# Designing a nanobody against a PqqD family protein

The target is a bacterial protein of the PqqD family, and the sequence used here may be one domain of it.

Target sequence: MKEIVLSDGRKAVIKEGKGRDLFWAFENATTQNEIIKMLVIRLVEIEGKPITEDELEDLPISDTINLLNEVGRLISPLSVQRPSSQ

Starting nanobody (VHH): QVQLQESGGGLVQAGGSLRLSCAASGTDISLLRMGWYRQAPGKQREWVAGIRSTGSTKYADFVKGRFTISRDNAKNTVFLQMNSLKPEDTAVYYCNRGRPGDGEGVGPWGKGTQVTVSS

Folding the sequences together gives this model.
């Protein structure tokens, strides 16, 4: 479980999730970006409530990217790493 | 798994009304953007109406105020109230997640529910 602070000061909590959450995301997405977006909907809570698809789309771009990156690392942690960031 | 089951179709006279239901399982659809789509024989599937997680709704131009999309979060169900039905509304109706105006949706598709409007 990981916490990040959104640009407006709200806390987002990223749950660890299970394989079933990943497979659900695969079944409900048509592109690579949609896979991670669907997984964000499964794993992320803002102020104790599951994030909605519309809320994720309405966040400031920097917040959306941050959430997508954090959740995306759960899928391919080695493939998203850069030597300078590790 | 997300599963969608459409119901409520039938045969109705022109000018009549039907209420379609889309019962979901495997997820909380209140978090998602949902829509109704339709496909007549030999035609492409087309988007009919959509509802955002916020409750905001949109409709295809051909609806012209005759249909109303809604949801009941307690039943995990999306509805389409269809009034003033016309023969050209005859089609199989499907629910799915998707963008307004995008006839493809995200899939998988259910069996749909047949709506037949006689003149």
């Amino acid at each position: 479980m990981k916490e990040i602070v959104l640009s407006d000061g709200r806390k987002a909590v990223i749950k660890e999730g299970k394989g079933r959450d990943l497979f659900w995301a695969f079944e409900n997405a048509t592109t690579q970006n949609e896979i991670i977006k669907m997984l964000v909907i499964r794993l992320v809570e803002i102020e104790g409530k599951p994030i909605t698809e519309d809320e994720l789309e309405d966040l400031p771009i920097s917040d959306t990217i941050n959430l997508l990156n954090e959740v995306g690392r759960l899928i391919s942690p080695l493939s998203v790493q850069r030597p300078s960031s590790q | 798994q997300v599963q969608l089951q459409e119901s409520g179709g039938g045969l109705v006279q022109a000018g009549g009304s039907l209420r379609l239901s889309c019962a979901a399982s495997g997820t909380d659809i209140s978090l998602l953007r949902m829509g109704w789509y339709r496909q007549a024989p030999g035609k492409q599937r087309e988007w009919v109406a959509g509802i955002r997680s916020t409750g905001s709704t949109k409709y295809a131009d051909f609806v012209k105020g005759r249909f109303t999309i809604s949801r009941d979060n307690a039943k995990n169900t999306v509805f389409l109230q269809m009034n003033s039905l016309k023969p050209e509304d005859t089609a199989v109706y499907y629910c799915n997640r998707g963008r307004p105006g995008d006839g493809e949706g995200v899939g998988p598709w259910g069996k749909g529910t047949q709506v037949t409007v006689s003149s």

The target's site combines helical residues (W24, E27, N28, E34, M38, I41, E53, D54, E57, D58) with loop residues (T30, P50, I51, T52). It offers many acidic side chains alongside a few nonpolar ones. Numbering runs sequentially along each chain and follows no antibody scheme.

Every structure and outcome here comes from a prediction, and no binding has been measured in an experiment. Each trial makes one or more swaps in the nanobody and is compared with the reference, the best design so far.

## CDR1 and CDR2 at the target surface

Trial 1 makes T27->K in CDR1, and the calculation disfavors it. The threonine only grazes target W24, yet with lysine the complex can no longer be placed with confidence. So faint a contact does not explain the loss, but a positive charge is evidently no automatic gain against an acidic site.

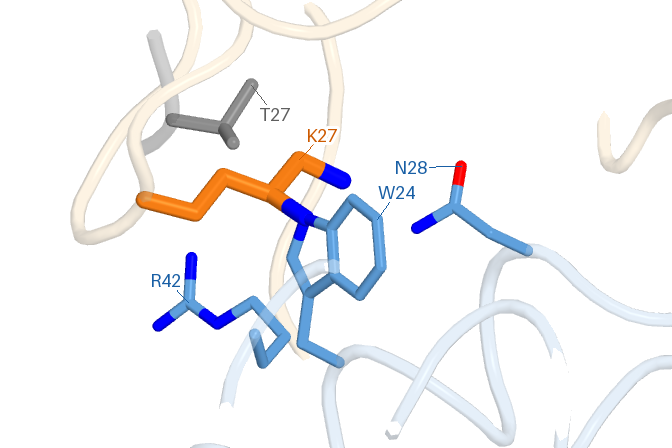
The T27->K swap near target W24, N28 and R42, with the old side chain in gray, the new one in orange and the target's residues in blue. Throughout, dashed lines are the polar contacts of just the one model drawn; the text counts only contacts that most of the models share.

Trial 2, S53->M in CDR2, is disfavored. The serine rests against target T52 and hydrogen bonds to it and to target D54. With methionine there is no reliable pose. A likely reason is that a nonpolar side chain makes a poor partner for these polar groups.

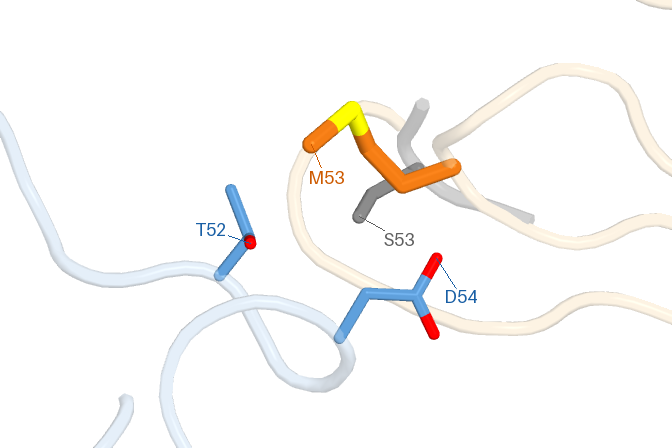
The S53->M swap beside target T52 and D54.

Trial 3 makes L32->F in CDR1, which the calculation strongly favors. Leucine only brushes target M38, I41 and E53, whereas phenylalanine sits firmly against M38 and E53. The broad ring probably fills space that leucine leaves open, and a methionine is a good neighbor for an aromatic face. This design becomes the reference.

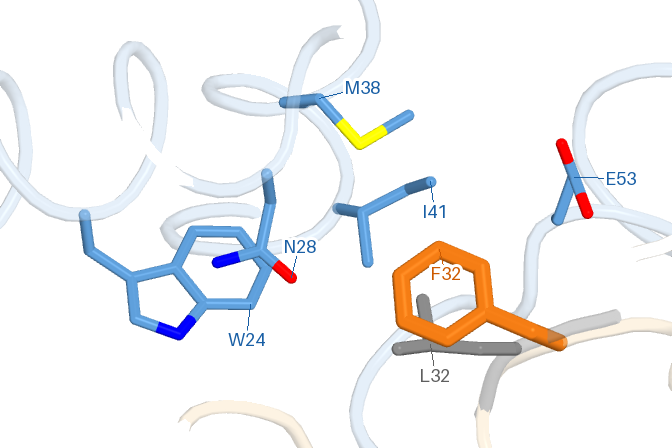
The L32->F swap among target W24, N28, M38, I41 and E53.

In trial 4, the CDR1 swap D28->I makes no real difference. The aspartate has no lasting contact with the target, and isoleucine only skims target R42. The position appears peripheral, and the reference keeps D28.

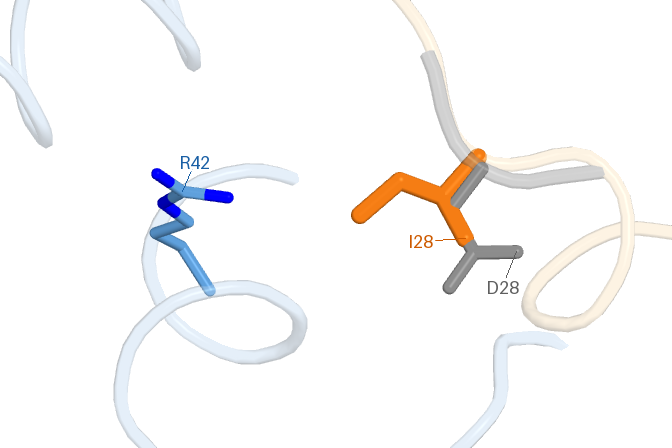
The D28->I swap near target R42.

Trial 5 tries L31->I, also in CDR1, and is disfavored. Both side chains lean on target I41, and both designs keep a backbone-to-backbone hydrogen bond with target E53. Isoleucine adds contact with target W24, but the nanobody's framework residue V2 loses its contact with target N28. The changed shape may shift how the nanobody sits, so that a local gain costs something elsewhere.

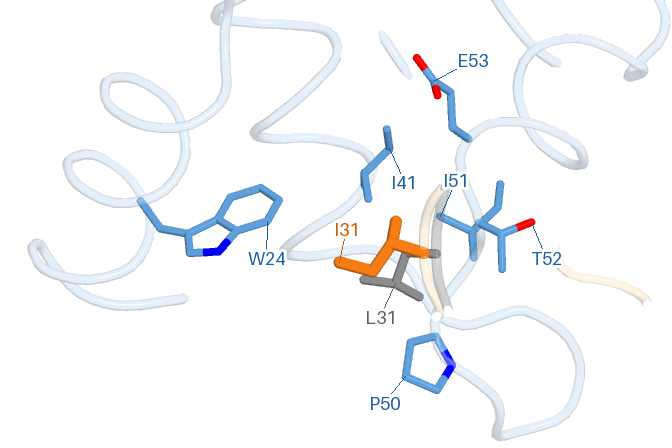
The L31->I swap with target W24, I41 and P50 through E53.

## CDR3 and the acidic side chains

Trial 6, R97->H in CDR3, is strongly disfavored by the calculation. The arginine hydrogen bonds to the backbone of target N28 and forms salt bridges with target E34 and E53, despite lying near the like charge of target K37. Histidine, shorter and mostly uncharged, holds no steady contact and presumably lacks the reach.

The effect spreads. Nanobody T27 loses a hydrogen bond to target N28, and nanobody V106 comes away from target T30. New contacts from nanobody G26 to target W24 and from nanobody F32 to target I41 do not compensate.

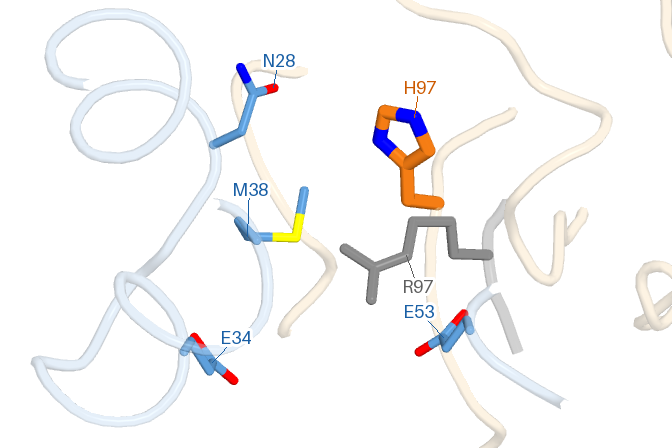
The R97->H swap with target N28, E34, M38 and E53.

Trial 7 combines F32->V + P100->Y, in CDR1 and CDR3, and the pair is strongly disfavored. Valine keeps only a faint touch on target M38 and E53, where the ring sat firmly. Tyrosine presses on target E57, which proline only grazed. Nanobody Q1 and L31 gain contacts with target E27 and P50, respectively, while nanobody R33 comes near the like charge of target K37. Losing the ring is a plausible cause given trial 3, but the swaps are not tested separately.

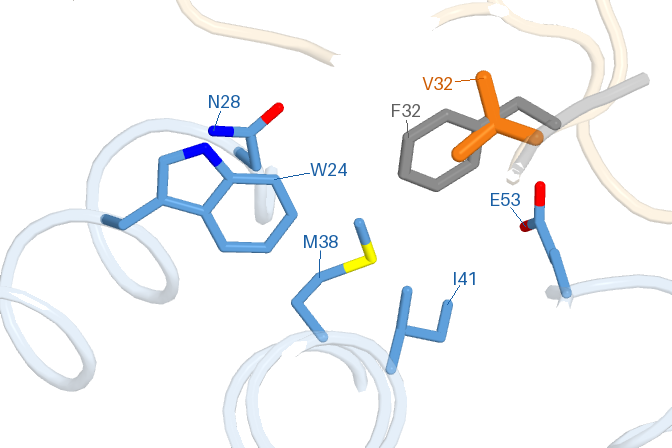
The F32->V swap among target W24, N28, M38, I41 and E53.

Trial 8 makes G98->V + V106->D in CDR3, and the calculation favors the pair. Glycine 98 has no steady contact, and its replacement lightly touches target E53. At position 106, valine's nonpolar contact with target T30 gives way to a hydrogen bond from aspartate, which suits a threonine partner.

There are apparent costs. The new aspartate lies near the like charges of target E34 and E53, and nanobody R97 loses its salt bridges to both, although it also escapes target K37. Those bridges therefore seem dispensable in this setting. Neither swap can take the credit alone, and both enter the reference.

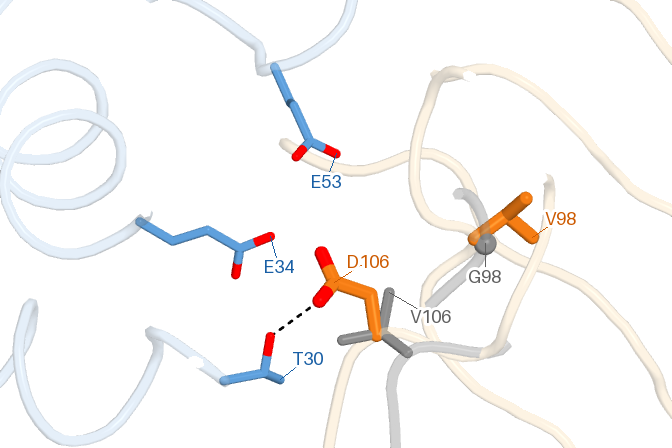
The G98->V + V106->D swaps with target T30, E34 and E53.

## The contacts around target M38 and D54

Trial 9, R52->T + S53->R in CDR2, is strongly disfavored. In the reference, nanobody R52 lies against target D54 and forms salt bridges with it and target D58, while nanobody S53 hydrogen bonds to target T52 and D54. The variant has no dependable pose. Moving the arginine along by one residue preserves the net charge, which suggests that placement matters more than charge alone.

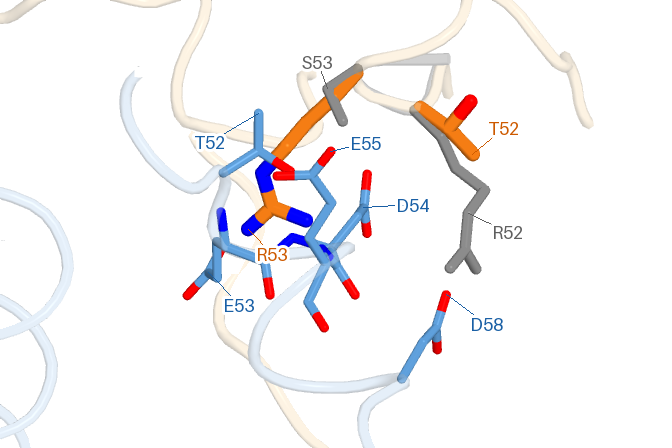
The R52->T + S53->R variant laid onto the earlier design's pose, with target T52, E53, D54, E55 and D58.

Trial 10 makes F32->Y in CDR1, and the calculation strongly disfavors it. Phenylalanine nestles against target M38 and E53, but with tyrosine the position of the nanobody becomes uncertain. The only addition is a hydroxyl, which may lack either room or a hydrogen-bond partner. Being aromatic is not enough here.

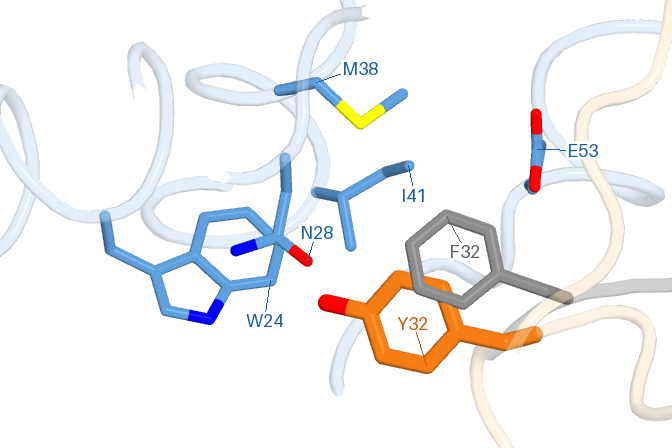
The F32->Y swap among target W24, N28, M38, I41 and E53.

Trial 11 repeats D28->I on the present reference, and the result is essentially unchanged. Isoleucine again brushes target R42 where aspartate had no steady partner. Nanobody F32 also gains contact with target W24, to no evident benefit. The swap is not kept.

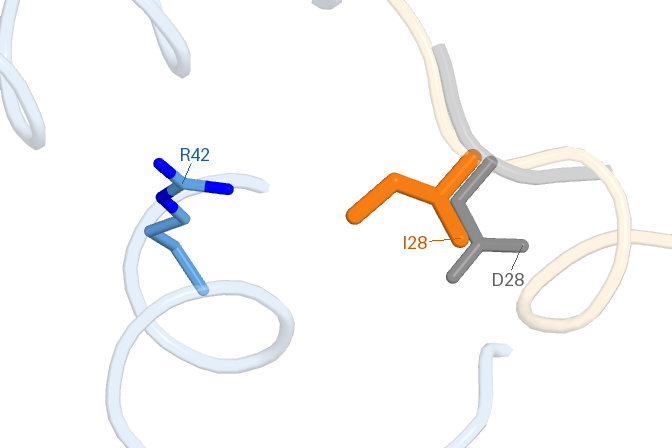
The D28->I swap beside target R42.

Trial 12, S53->L in CDR2, is strongly disfavored. Leucine cannot supply the side-chain hydrogen bonding that serine offers around target T52 and D54, and no trustworthy pose emerges. Together with the methionine result, this suggests that nonpolar bulk suits the spot poorly.

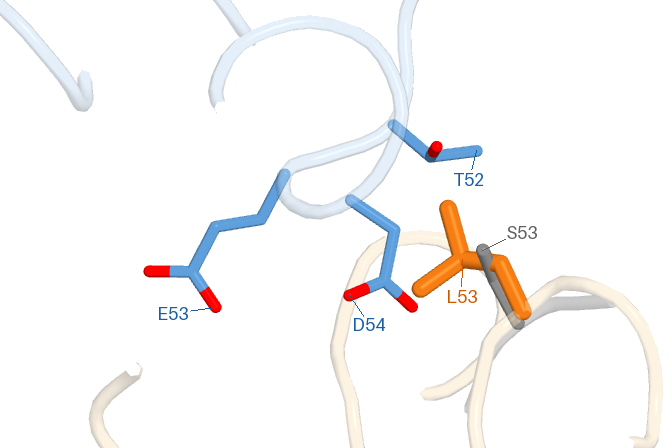
The S53->L variant laid onto the earlier design's pose, with target T52, E53 and D54.

With R52->K in trial 13, the calculation shows no clear preference. Lysine still lies against target D54 but lacks arginine's salt bridges to D54 and D58. Elsewhere, nanobody R97 gains a hydrogen bond to target T30. A long, positive side chain may be enough near these acids, even without close pairing. The reference retains R52.

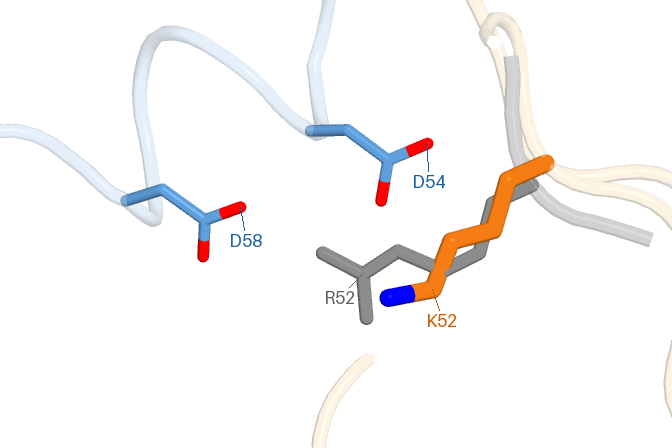
The R52->K swap facing target D54 and D58.

Trial 14 joins T27->Y + R52->G, in CDR1 and CDR2, and is strongly disfavored by the calculation. Threonine 27 hydrogen bonds to target N28 in this reference, whereas tyrosine only skims target W24 and N28. Glycine 52 gives up the salt bridges to target D54 and D58 and scarcely reaches D54.

Hydrogen bonds from nanobody G26 to target N28 and from nanobody D106 to target T30 also disappear. Nanobody R97 regains its bridges to target E34 and E53, along with its closeness to K37, without rescuing the design. Either swap could be responsible.

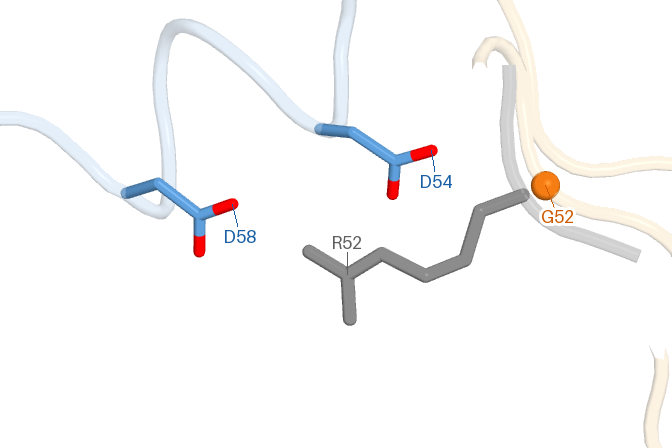
The R52->G swap facing target D54 and D58.

## The loops along target P50 to D58

Trial 15 makes P100->S in CDR3, a swap the calculation favors. Proline lies against target E53 and E57, while serine only grazes E57, so added contact cannot explain the gain. A small polar residue may be easier to accommodate beside these acids, or removing proline may let the loop relax. The reference now carries S100.

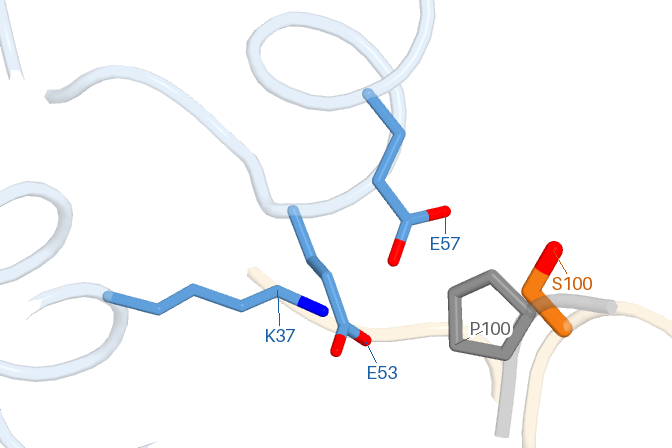
The P100->S swap near target K37, E53 and E57.

In trial 16, S53->Q in CDR2 is neither favored nor disfavored. In the current reference, the serine simply rests on target T52, without its earlier hydrogen bonds. Glutamine keeps that contact and extends to target D54. Size alone therefore seems not to be the obstacle at this position, and a neutral polar side chain can fit, although the earlier swaps were made on different references. Serine stays.

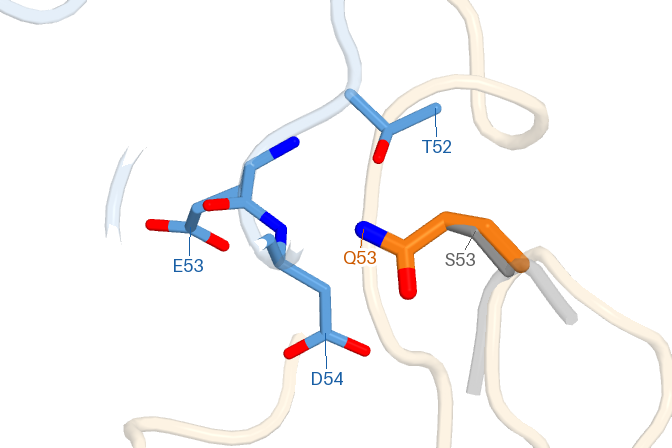
The S53->Q swap with target T52, E53 and D54.

Trial 17, L31->V in CDR1, comes out level with the reference. Valine preserves both the contact with target I41 and the backbone hydrogen bond to target E53. Since valine and isoleucine both branch close to the backbone, branching alone cannot account for trial 5. Isoleucine's extra length or the different reference may matter. Leucine is retained.

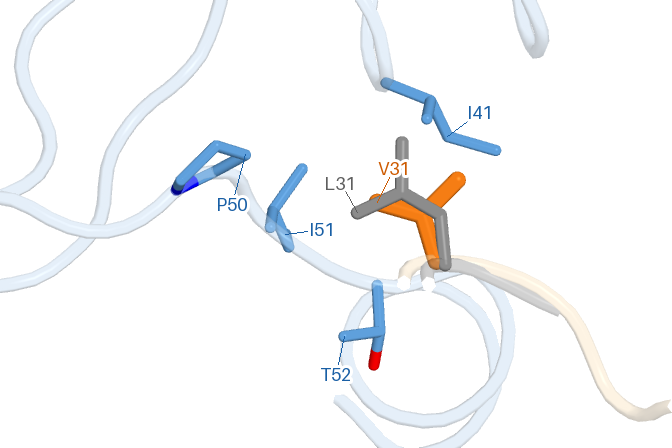
The L31->V swap with target I41, P50, I51 and T52.

Trial 18 tries S30->N in CDR1, with no appreciable change. Serine and asparagine each make only glancing contact with target T52, as expected for a position at the rim of the interface. The swap is not carried forward.

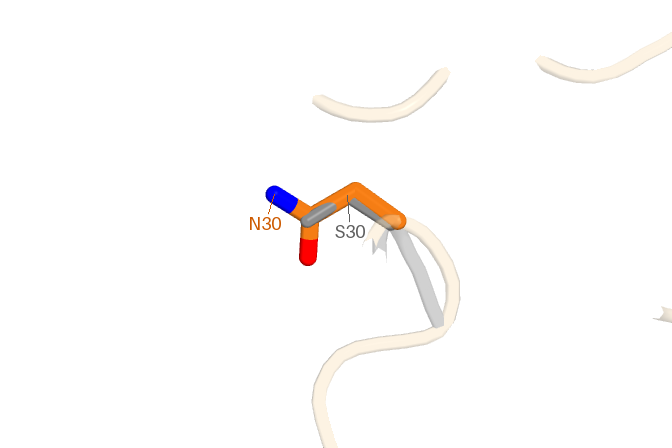
The S30->N swap, with no target residue close enough to be drawn.

Trial 19 makes G26->V + R52->Q, in CDR1 and CDR2, and the calculation strongly disfavors the combination. Glycine's backbone hydrogen bonds to target N28, but valine has no steady contact, and nanobody V2 also loses N28. Glutamine lies against target D54 without arginine's salt bridge. Nanobody R33 gains contact with target E53 while nearing K37, and nanobody S53 regains a hydrogen bond to target T52. Valine may distort a backbone shape that glycine permits, or the lost charge may matter, and this trial cannot separate the two.

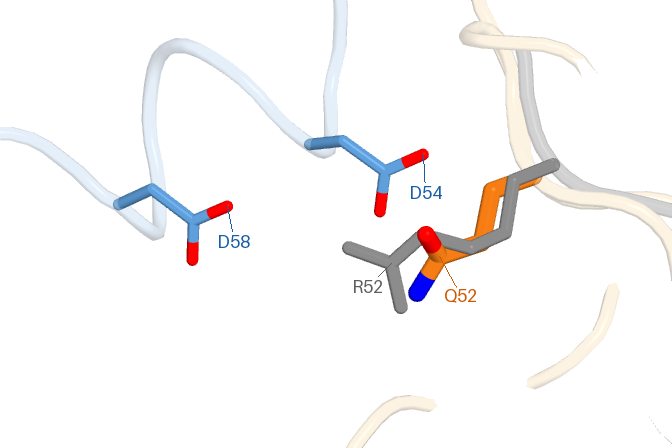
The R52->Q swap facing target D54 and D58.

## The complex as a whole

The best design overall is the one from trial 15, carrying L32->F + G98->V + P100->S + V106->D. The calculation strongly favors it over the starting nanobody, and its interface is predicted with confidence.

Final sequence: QVQLQESGGGLVQAGGSLRLSCAASGTDISLFRMGWYRQAPGKQREWVAGIRSTGSTKYADFVKGRFTISRDNAKNTVFLQMNSLKPEDTAVYYCNRVRSGDGEGDGPWGKGTQVTVSS

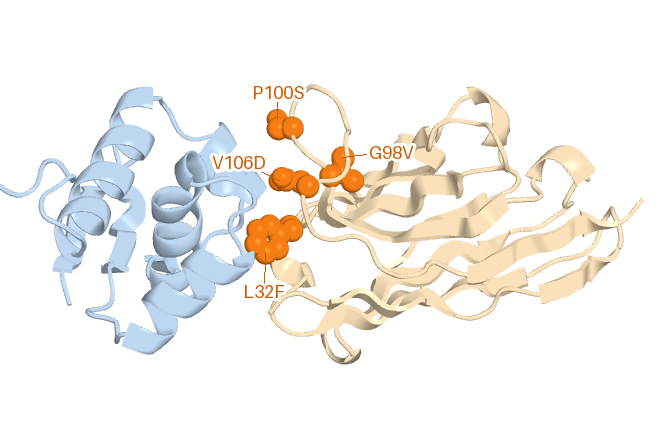
The whole final complex, with the target in pale blue, the nanobody in pale orange and the side chains that differ from the start as orange spheres.

## What the target wants from a binder

The predictions favor a closely fitted nonpolar contact in CDR1. Phenylalanine at nanobody position 32, against target M38 and E53, brings the largest gain, and both leucine and tyrosine do much worse. At position 31, leucine or valine covers target I41 while the backbone pairs with target E53. Isoleucine there is disfavored.

Around this patch, the favored design places positive side chains at specific positions. Nanobody R33 bridges to target E53, D54 and E57, though it is never varied. Position 52 accepts arginine or lysine beside target D54, and its uncharged replacements all fare badly, but always alongside another swap. Position 97 strongly prefers arginine to histidine and keeps its hydrogen bond to the backbone of target N28.

Target N28 also contacts nanobody V2, G26 and T27, and variants that disturb these contacts are disfavored. In CDR3, the predictions favor serine over proline at 100, and V98 together with D106, which hydrogen bonds to target T30. Nanobody position 53 suits a neutral polar residue, serine or glutamine, while positions 28 and 30 tolerate the swaps tried.

The predictions argue against methionine or leucine at 53, a hydroxyl on the ring at 32, and lysine at 27. They favor side chains matched to their immediate neighbors over simply adding contact or positive charge.